# Nanobody replacements against O-acetyl-ADP-ribose deacetylase

The target is O-acetyl-ADP-ribose deacetylase: MNSILVEKKFQSGQSLQIAQGDIAAEEVDAIVNAANEYLAHGGGVAWAISNRGGPKIQEESDAWVREHGPVSHAHPAWTSGGLLPAKFVIHAVGPVWGDGGEDKKLSDAVTGSLRVADELKCETVSMPAISTGIFGFPRERAAGIIFKAVAAYFKKNANSGLKQVRVVLFDQATVDAFLNEWRK

The starting nanobody, numbered sequentially along its chain: DVQLVESGGGLVQPGGSLRLSCAASGFPLSYSEVSWFRQAPGKEREFIGAIEPSRDSTYYADSEKGRFTISRDNSKNTLYLQMNSLRPEDTAVYYCAAGGGIKRRGYRIYEYWGQGTLVTVSS

All structures and outcomes here are computed rather than measured, so real binding may differ.

## Round 1: Arg104Ile

What does isoleucine do in place of Arg104, in the binder's CDR3 loop?

Prediction: The variant scores below the starting design. Arg104 lies against target Gly136, whereas with isoleucine the binder has no reliable placement. The site may need arginine's reach or charge.

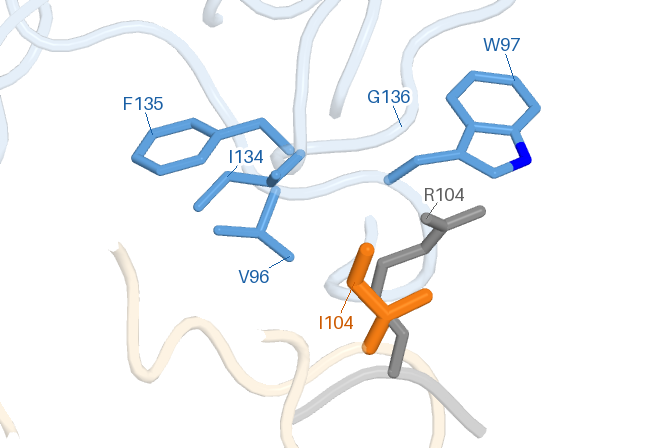
Arg104Ile overlaid on the earlier pose near target Val96 and Gly136, with the old side chain gray, the new one orange and target residues blue. Here and below, any dashes link polar atoms that lie close in one sampled model; a bond that most other predictions lack is treated as absent in the text.

## Round 2: Glu111Asn

Can asparagine stand in for Glu111 in CDR3?

Prediction: This replacement scores below the start. Glu111 hydrogen-bonds to the backbone of target Gly44 and touches target Ile134. A shorter, neutral side chain may serve that backbone less well, though the variant's pose is too uncertain to tell.

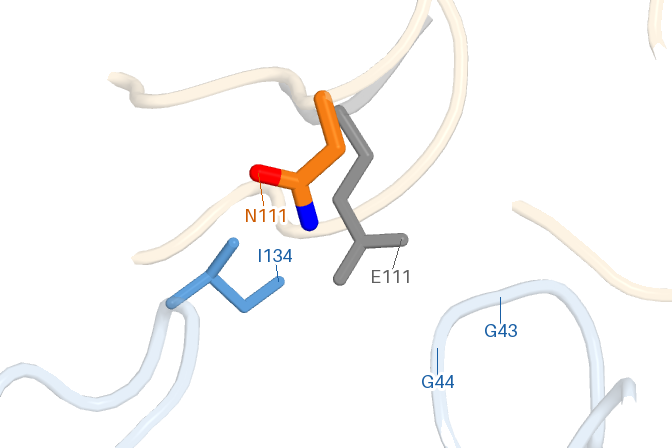
Glu111Asn overlaid on the earlier pose, beside target Gly43, Gly44 and Ile134.

## Round 3: Arg104Tyr/Glu111Leu

What if both charged CDR3 residues give way to more hydrophobic ones?

Prediction: The pair scores below the start, with no dependable pose. Leucine cannot reproduce glutamate's hydrogen bond to target Gly44, and tyrosine may not fit where arginine meets target Gly136. Either could be responsible.

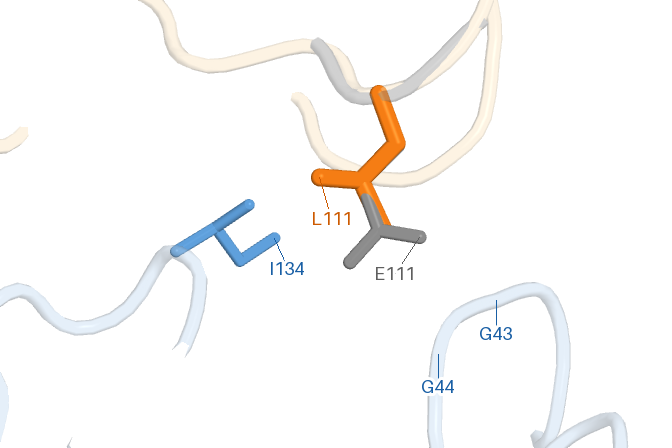
Glu111Leu overlaid on the earlier pose, beside target Gly43, Gly44 and Ile134.

## Round 4: Gly99Leu/Gly100Phe

How do two large side chains fare in place of neighboring CDR3 glycines?

Prediction: They score below the start, which remains the best design so far. Both glycines graze target Ile134, and binder Gly99 also brushes target Gly42. The variant cannot be placed reliably, perhaps because at least one position needs glycine's small size or flexibility.

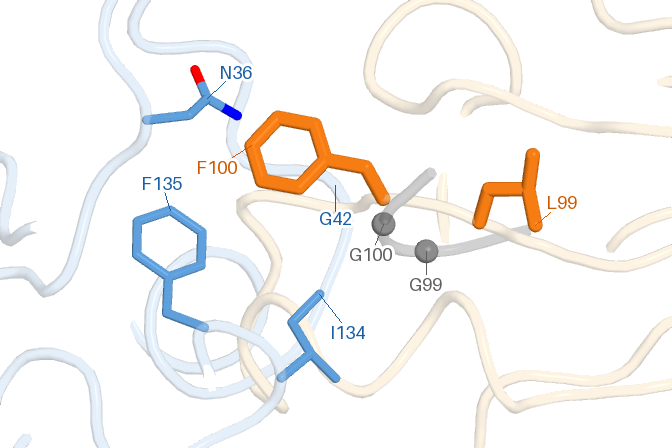
Gly99Leu/Gly100Phe overlaid on the earlier pose, near target Asn36, Gly42 and Ile134.

## Round 5: Gly100Pro/Tyr112Trp

What follows from putting proline and tryptophan into CDR3?

Prediction: The combination scores above the start and becomes the best design so far. Where glycine only grazed target Ile134, Pro100 rests against target Gly43 and Ile134 and makes a backbone hydrogen bond to target Asn36. Trp112 gives up tyrosine's hydrogen bond to target Gly44 but covers target Gly42 as well as Gly43.

Elsewhere, binder Ser32 gains a hydrogen bond to the backbone of target Gly42, while binder Gly26, Pro53 and Glu111 lose contacts with target Trp47, Ala40 and Ile134, respectively. Glycines leave the target's backbone exposed, which plausibly suits rings, but neither replacement can be credited alone.

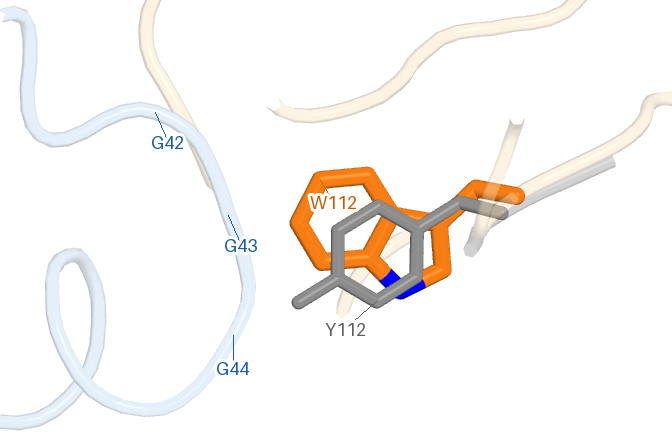
Tyr112Trp beside target Gly42, Gly43 and Gly44.

## Round 6: Ser30Arg/Trp112Tyr

What happens when CDR1 takes an arginine and position 112 returns to tyrosine?

Prediction: The result scores below the best design so far. Binder position 30 has no lasting target contact with either side chain. Tyr112 does not keep tryptophan's hold on target Gly42 and Gly43, and binder Ile109 loses target Ile134. The lost packing is the likelier cause.

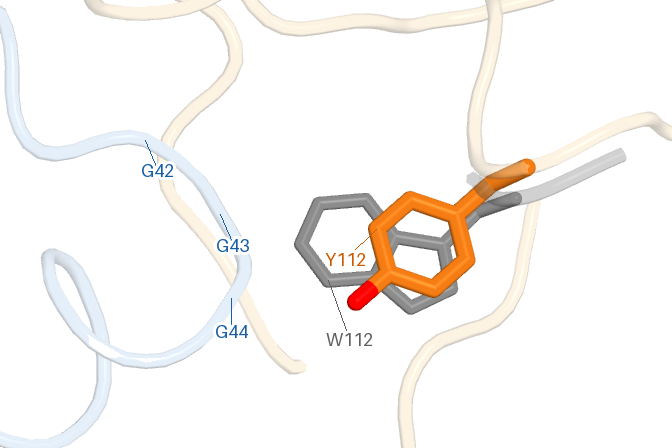
Trp112Tyr beside target Gly42, Gly43 and Gly44.

## Round 7: Arg55Gly/Glu111Asp

How does the design respond to removing a CDR2 side chain and shortening the CDR3 acid?

Prediction: It scores below the best design so far. Asp111 preserves the hydrogen bond to the backbone of target Gly44, but Gly55 loses arginine's packing against target Tyr38. That loss may explain the drop, although the two replacements are not separated.

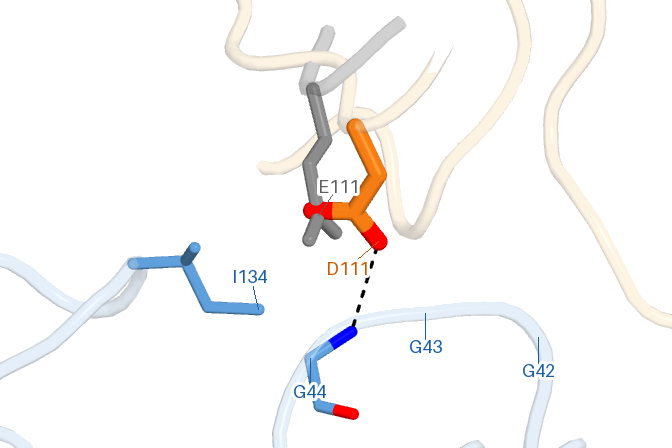
Glu111Asp near target Gly43, Gly44 and Ile134.

## Round 8: Tyr31Ile

What comes of exchanging CDR1's Tyr31 for isoleucine?

Prediction: Isoleucine scores below tyrosine. Tyr31 touches target Ala40, Gln58 and Asp62, hydrogen-bonds to that aspartate, and shares a backbone hydrogen bond with target Gly42. Ile31 sits against target Gly42, Trp47 and Gln58 but makes neither bond, suggesting that packing alone does not compensate.

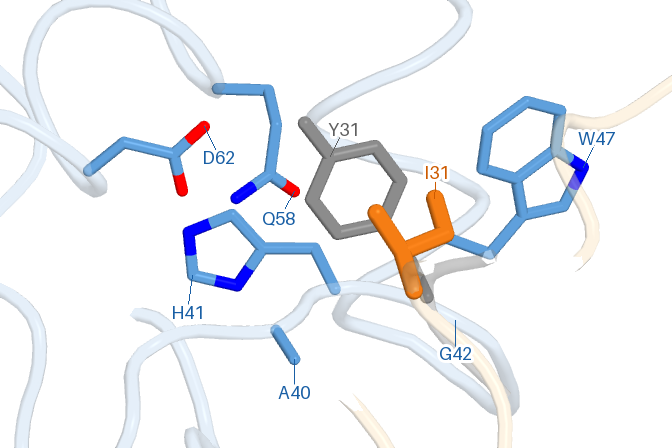
Tyr31Ile among target Ala40, Gly42, Trp47, Gln58 and Asp62.

## Round 9: Gly99Asp

What does a negative charge do at CDR3 position 99?

Prediction: The variant scores far below the best design so far. Gly99 only brushes target Gly42, and with aspartate no convincing complex emerges. So slight a contact does not explain the drop; the loop's own shape may depend on glycine.

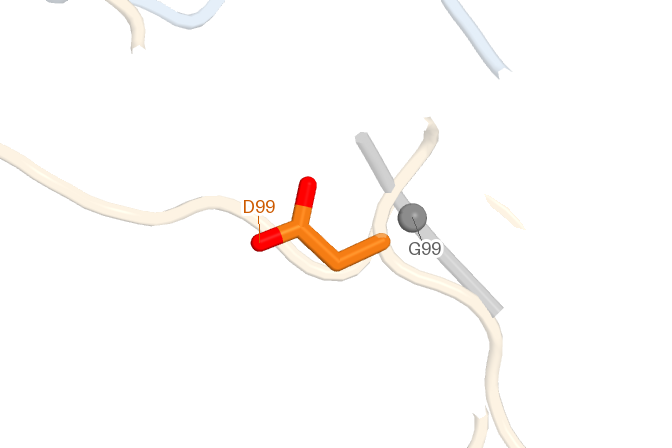
Gly99Asp overlaid on the earlier pose, with no target residue close enough to draw.

## Round 10: Ser30Arg

How does the CDR1 arginine fare by itself?

Prediction: It scores above the best design so far and is carried forward. Ser30 has no lasting target contact, while Arg30 just reaches target Asp62. Opposite charges may help, though this faint contact is thin evidence. The result also points to Trp112Tyr as the liability in round 6.

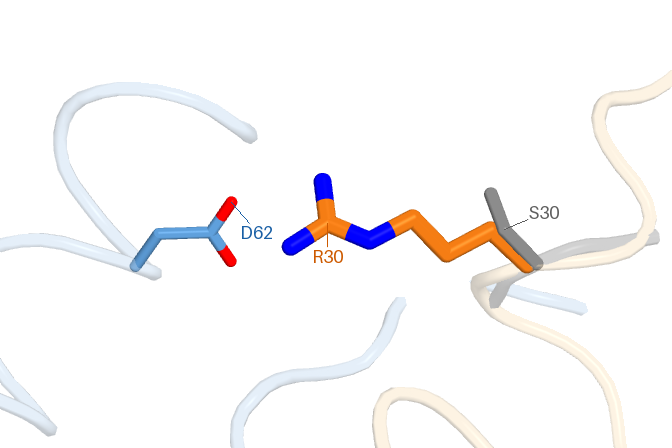
Ser30Arg near target Asp62.

## Round 11: Phe27Arg/Pro100Phe

What results from arginine at CDR1 position 27 with phenylalanine at CDR3 position 100?

Prediction: Together they score far below the best design so far. Beforehand, binder Phe27 leans on target Trp47, and binder Pro100 meets target Asn36, Gly43 and Ile134. The variant has no trustworthy pose, so its contacts cannot show which replacement is responsible.

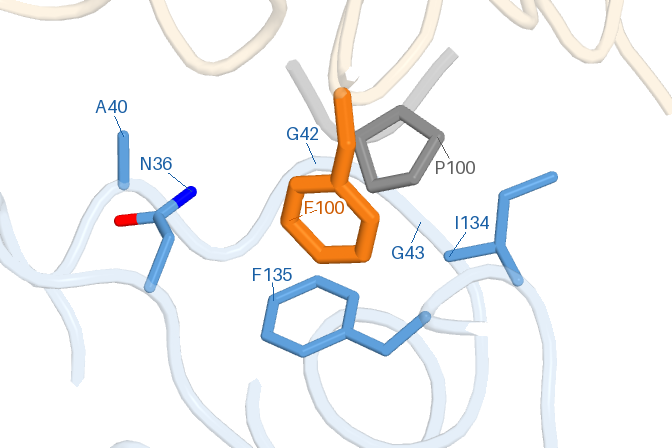
Pro100Phe near target Asn36, Gly43, Ile134 and Phe135.

## Round 12: Tyr31Asp/Glu111Asp

What if binder positions 31 and 111 both become aspartate?

Prediction: This pair scores far below the best design so far, and its placement is uncertain. Tyr31 bonds to target Gly42 and Asp62, while Glu111 engages target Gly43 and Gly44. Asp31 removes the ring and could repel target Asp62, and the shorter acid at 111 may add to the cost.

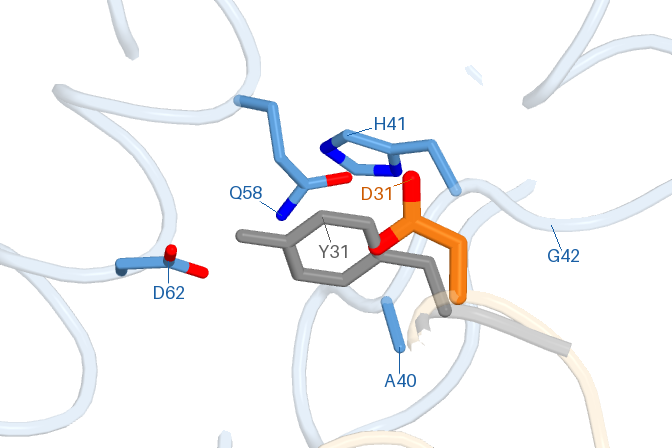
Tyr31Asp overlaid on the earlier pose, near target Gly42, Gln58 and Asp62.

## Round 13: Tyr31Asn/Ser54Asp

How does asparagine in CDR1 combine with aspartate in CDR2?

Prediction: The design scores below the best design so far. Asn31 keeps the backbone bond with target Gly42 and the contact with target Gln58, but loses target Ala40 and Asp62. Ser54 grazes target Ala40, whereas Asp54 brings a like charge near target Asp62. Both changes plausibly hurt, even though binder Pro53 regains its contact with target Ala40.

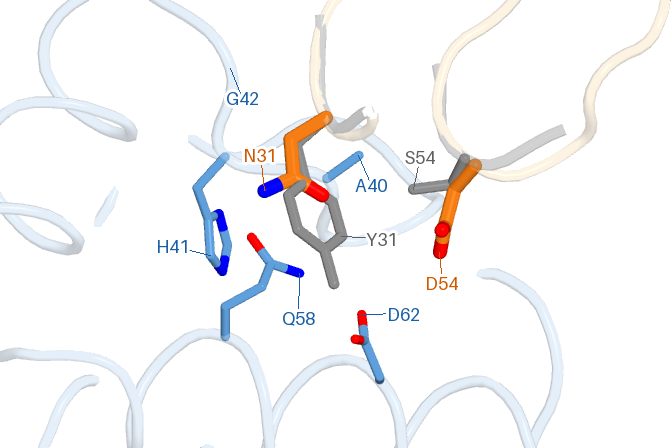
Tyr31Asn/Ser54Asp near target Ala40, Gly42, Gln58 and Asp62.

## Round 14: Gly99Lys

What does a positive charge do at CDR3 position 99?

Prediction: Lysine scores far below glycine. A light touch on target Gly42 gives way to a complex with no reliable arrangement. Since both charges fare badly, limited room or backbone geometry seems a better explanation than the sign of the charge.

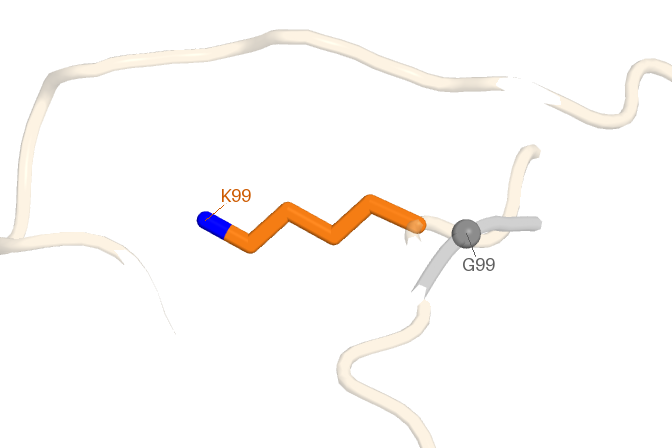
Gly99Lys, with no target residue close enough to draw.

## Round 15: Phe27Met/Pro100Phe

What results from methionine at CDR1 position 27 with phenylalanine at CDR3 position 100?

Prediction: This pairing scores above the best design so far, and both replacements are kept. Met27 retains the contact with target Trp47 and adds target Gly42. Phe100 loses proline's backbone hydrogen bond but spreads across target Ala35, Asn36, Gly43, Ala46, Ile134 and Phe135, a largely nonpolar patch that should suit an aromatic ring. Binder Trp112 loses its contact with target Gly42.

Only position 27 differs from round 11, so methionine is clearly preferred to arginine there, probably because it offers an uncharged surface to target Trp47. How the gain divides between Met27 and Phe100 is unresolved.

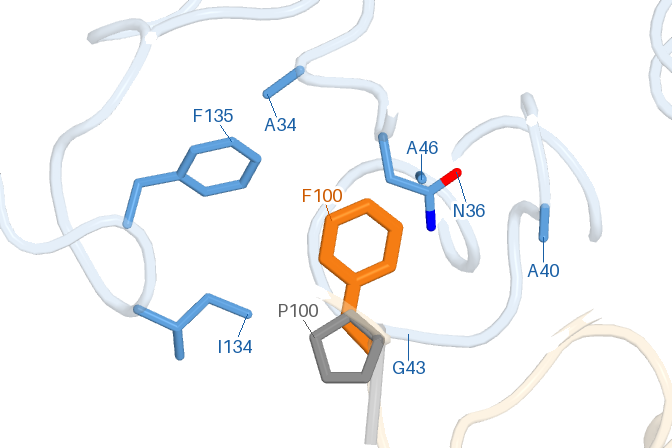
Pro100Phe among target Asn36, Gly43, Ala46, Ile134 and Phe135.

## Round 16: Ile102Trp

How does tryptophan fare in place of CDR3's Ile102?

Prediction: It scores far below the best design so far. Ile102 nestles against target Ile134 and Phe135, while the tryptophan variant finds no dependable pose. Both side chains are hydrophobic, so the double ring may simply be too bulky.

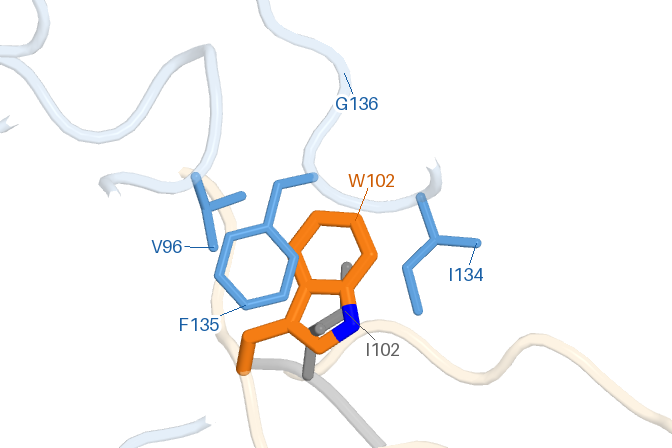
Ile102Trp near target Val96, Ile134 and Phe135.

## Round 17: Pro28Leu/Arg104Tyr

What happens with leucine in CDR1 and tyrosine in CDR3?

Prediction: The variant scores far below the best design so far and cannot be placed with confidence. Beforehand, Pro28 rests on target Trp47 and Arg104 on target Val96. Losing proline's rigidity, arginine's reach and charge, or both could account for this.

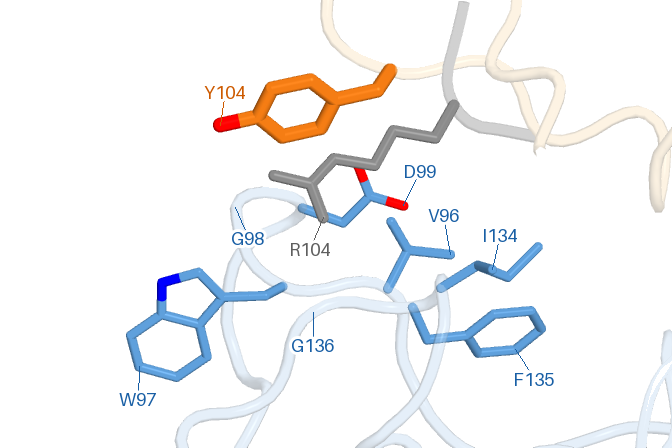
Arg104Tyr near target Val96, Trp97 and Asp99.

## The final design

The overall best is the round 15 design, which differs from the start by Phe27Met/Ser30Arg/Gly100Phe/Tyr112Trp. It scores far above the start, and its interface is predicted with moderate confidence.

Its sequence: DVQLVESGGGLVQPGGSLRLSCAASGMPLRYSEVSWFRQAPGKEREFIGAIEPSRDSTYYADSEKGRFTISRDNSKNTLYLQMNSLRPEDTAVYYCAAGFGIKRRGYRIYEWWGQGTLVTVSS

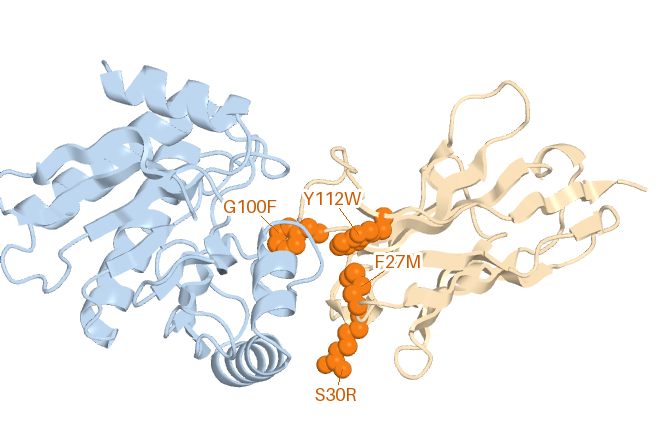
The final complex, with the target pale blue, the binder pale orange and side chains that differ from the start as orange spheres.

## What does this target want from a binder?

The predictions favor covering the target's Gly42–Gly44 loop and the hydrophobic residues around it. In the binder's CDR3, that means aromatic Phe100 and compact Ile102 against target Ile134 and Phe135, Trp112 against target Gly43 and Trp47, and Glu111 bonding to the backbone of target Gly44.

In CDR1, they favor nonpolar Met27 and Pro28 on target Trp47, with hydrogen-bonding Tyr31 and positive Arg30 toward target Asp62. Binder Arg104 is worth keeping beside target Val96, as is, less certainly, binder Arg55 beside target Tyr38.

They disfavor a side chain at binder position 99, tryptophan at 102, arginine at 27, smaller residues at 31 and, probably, acids near target Asp62.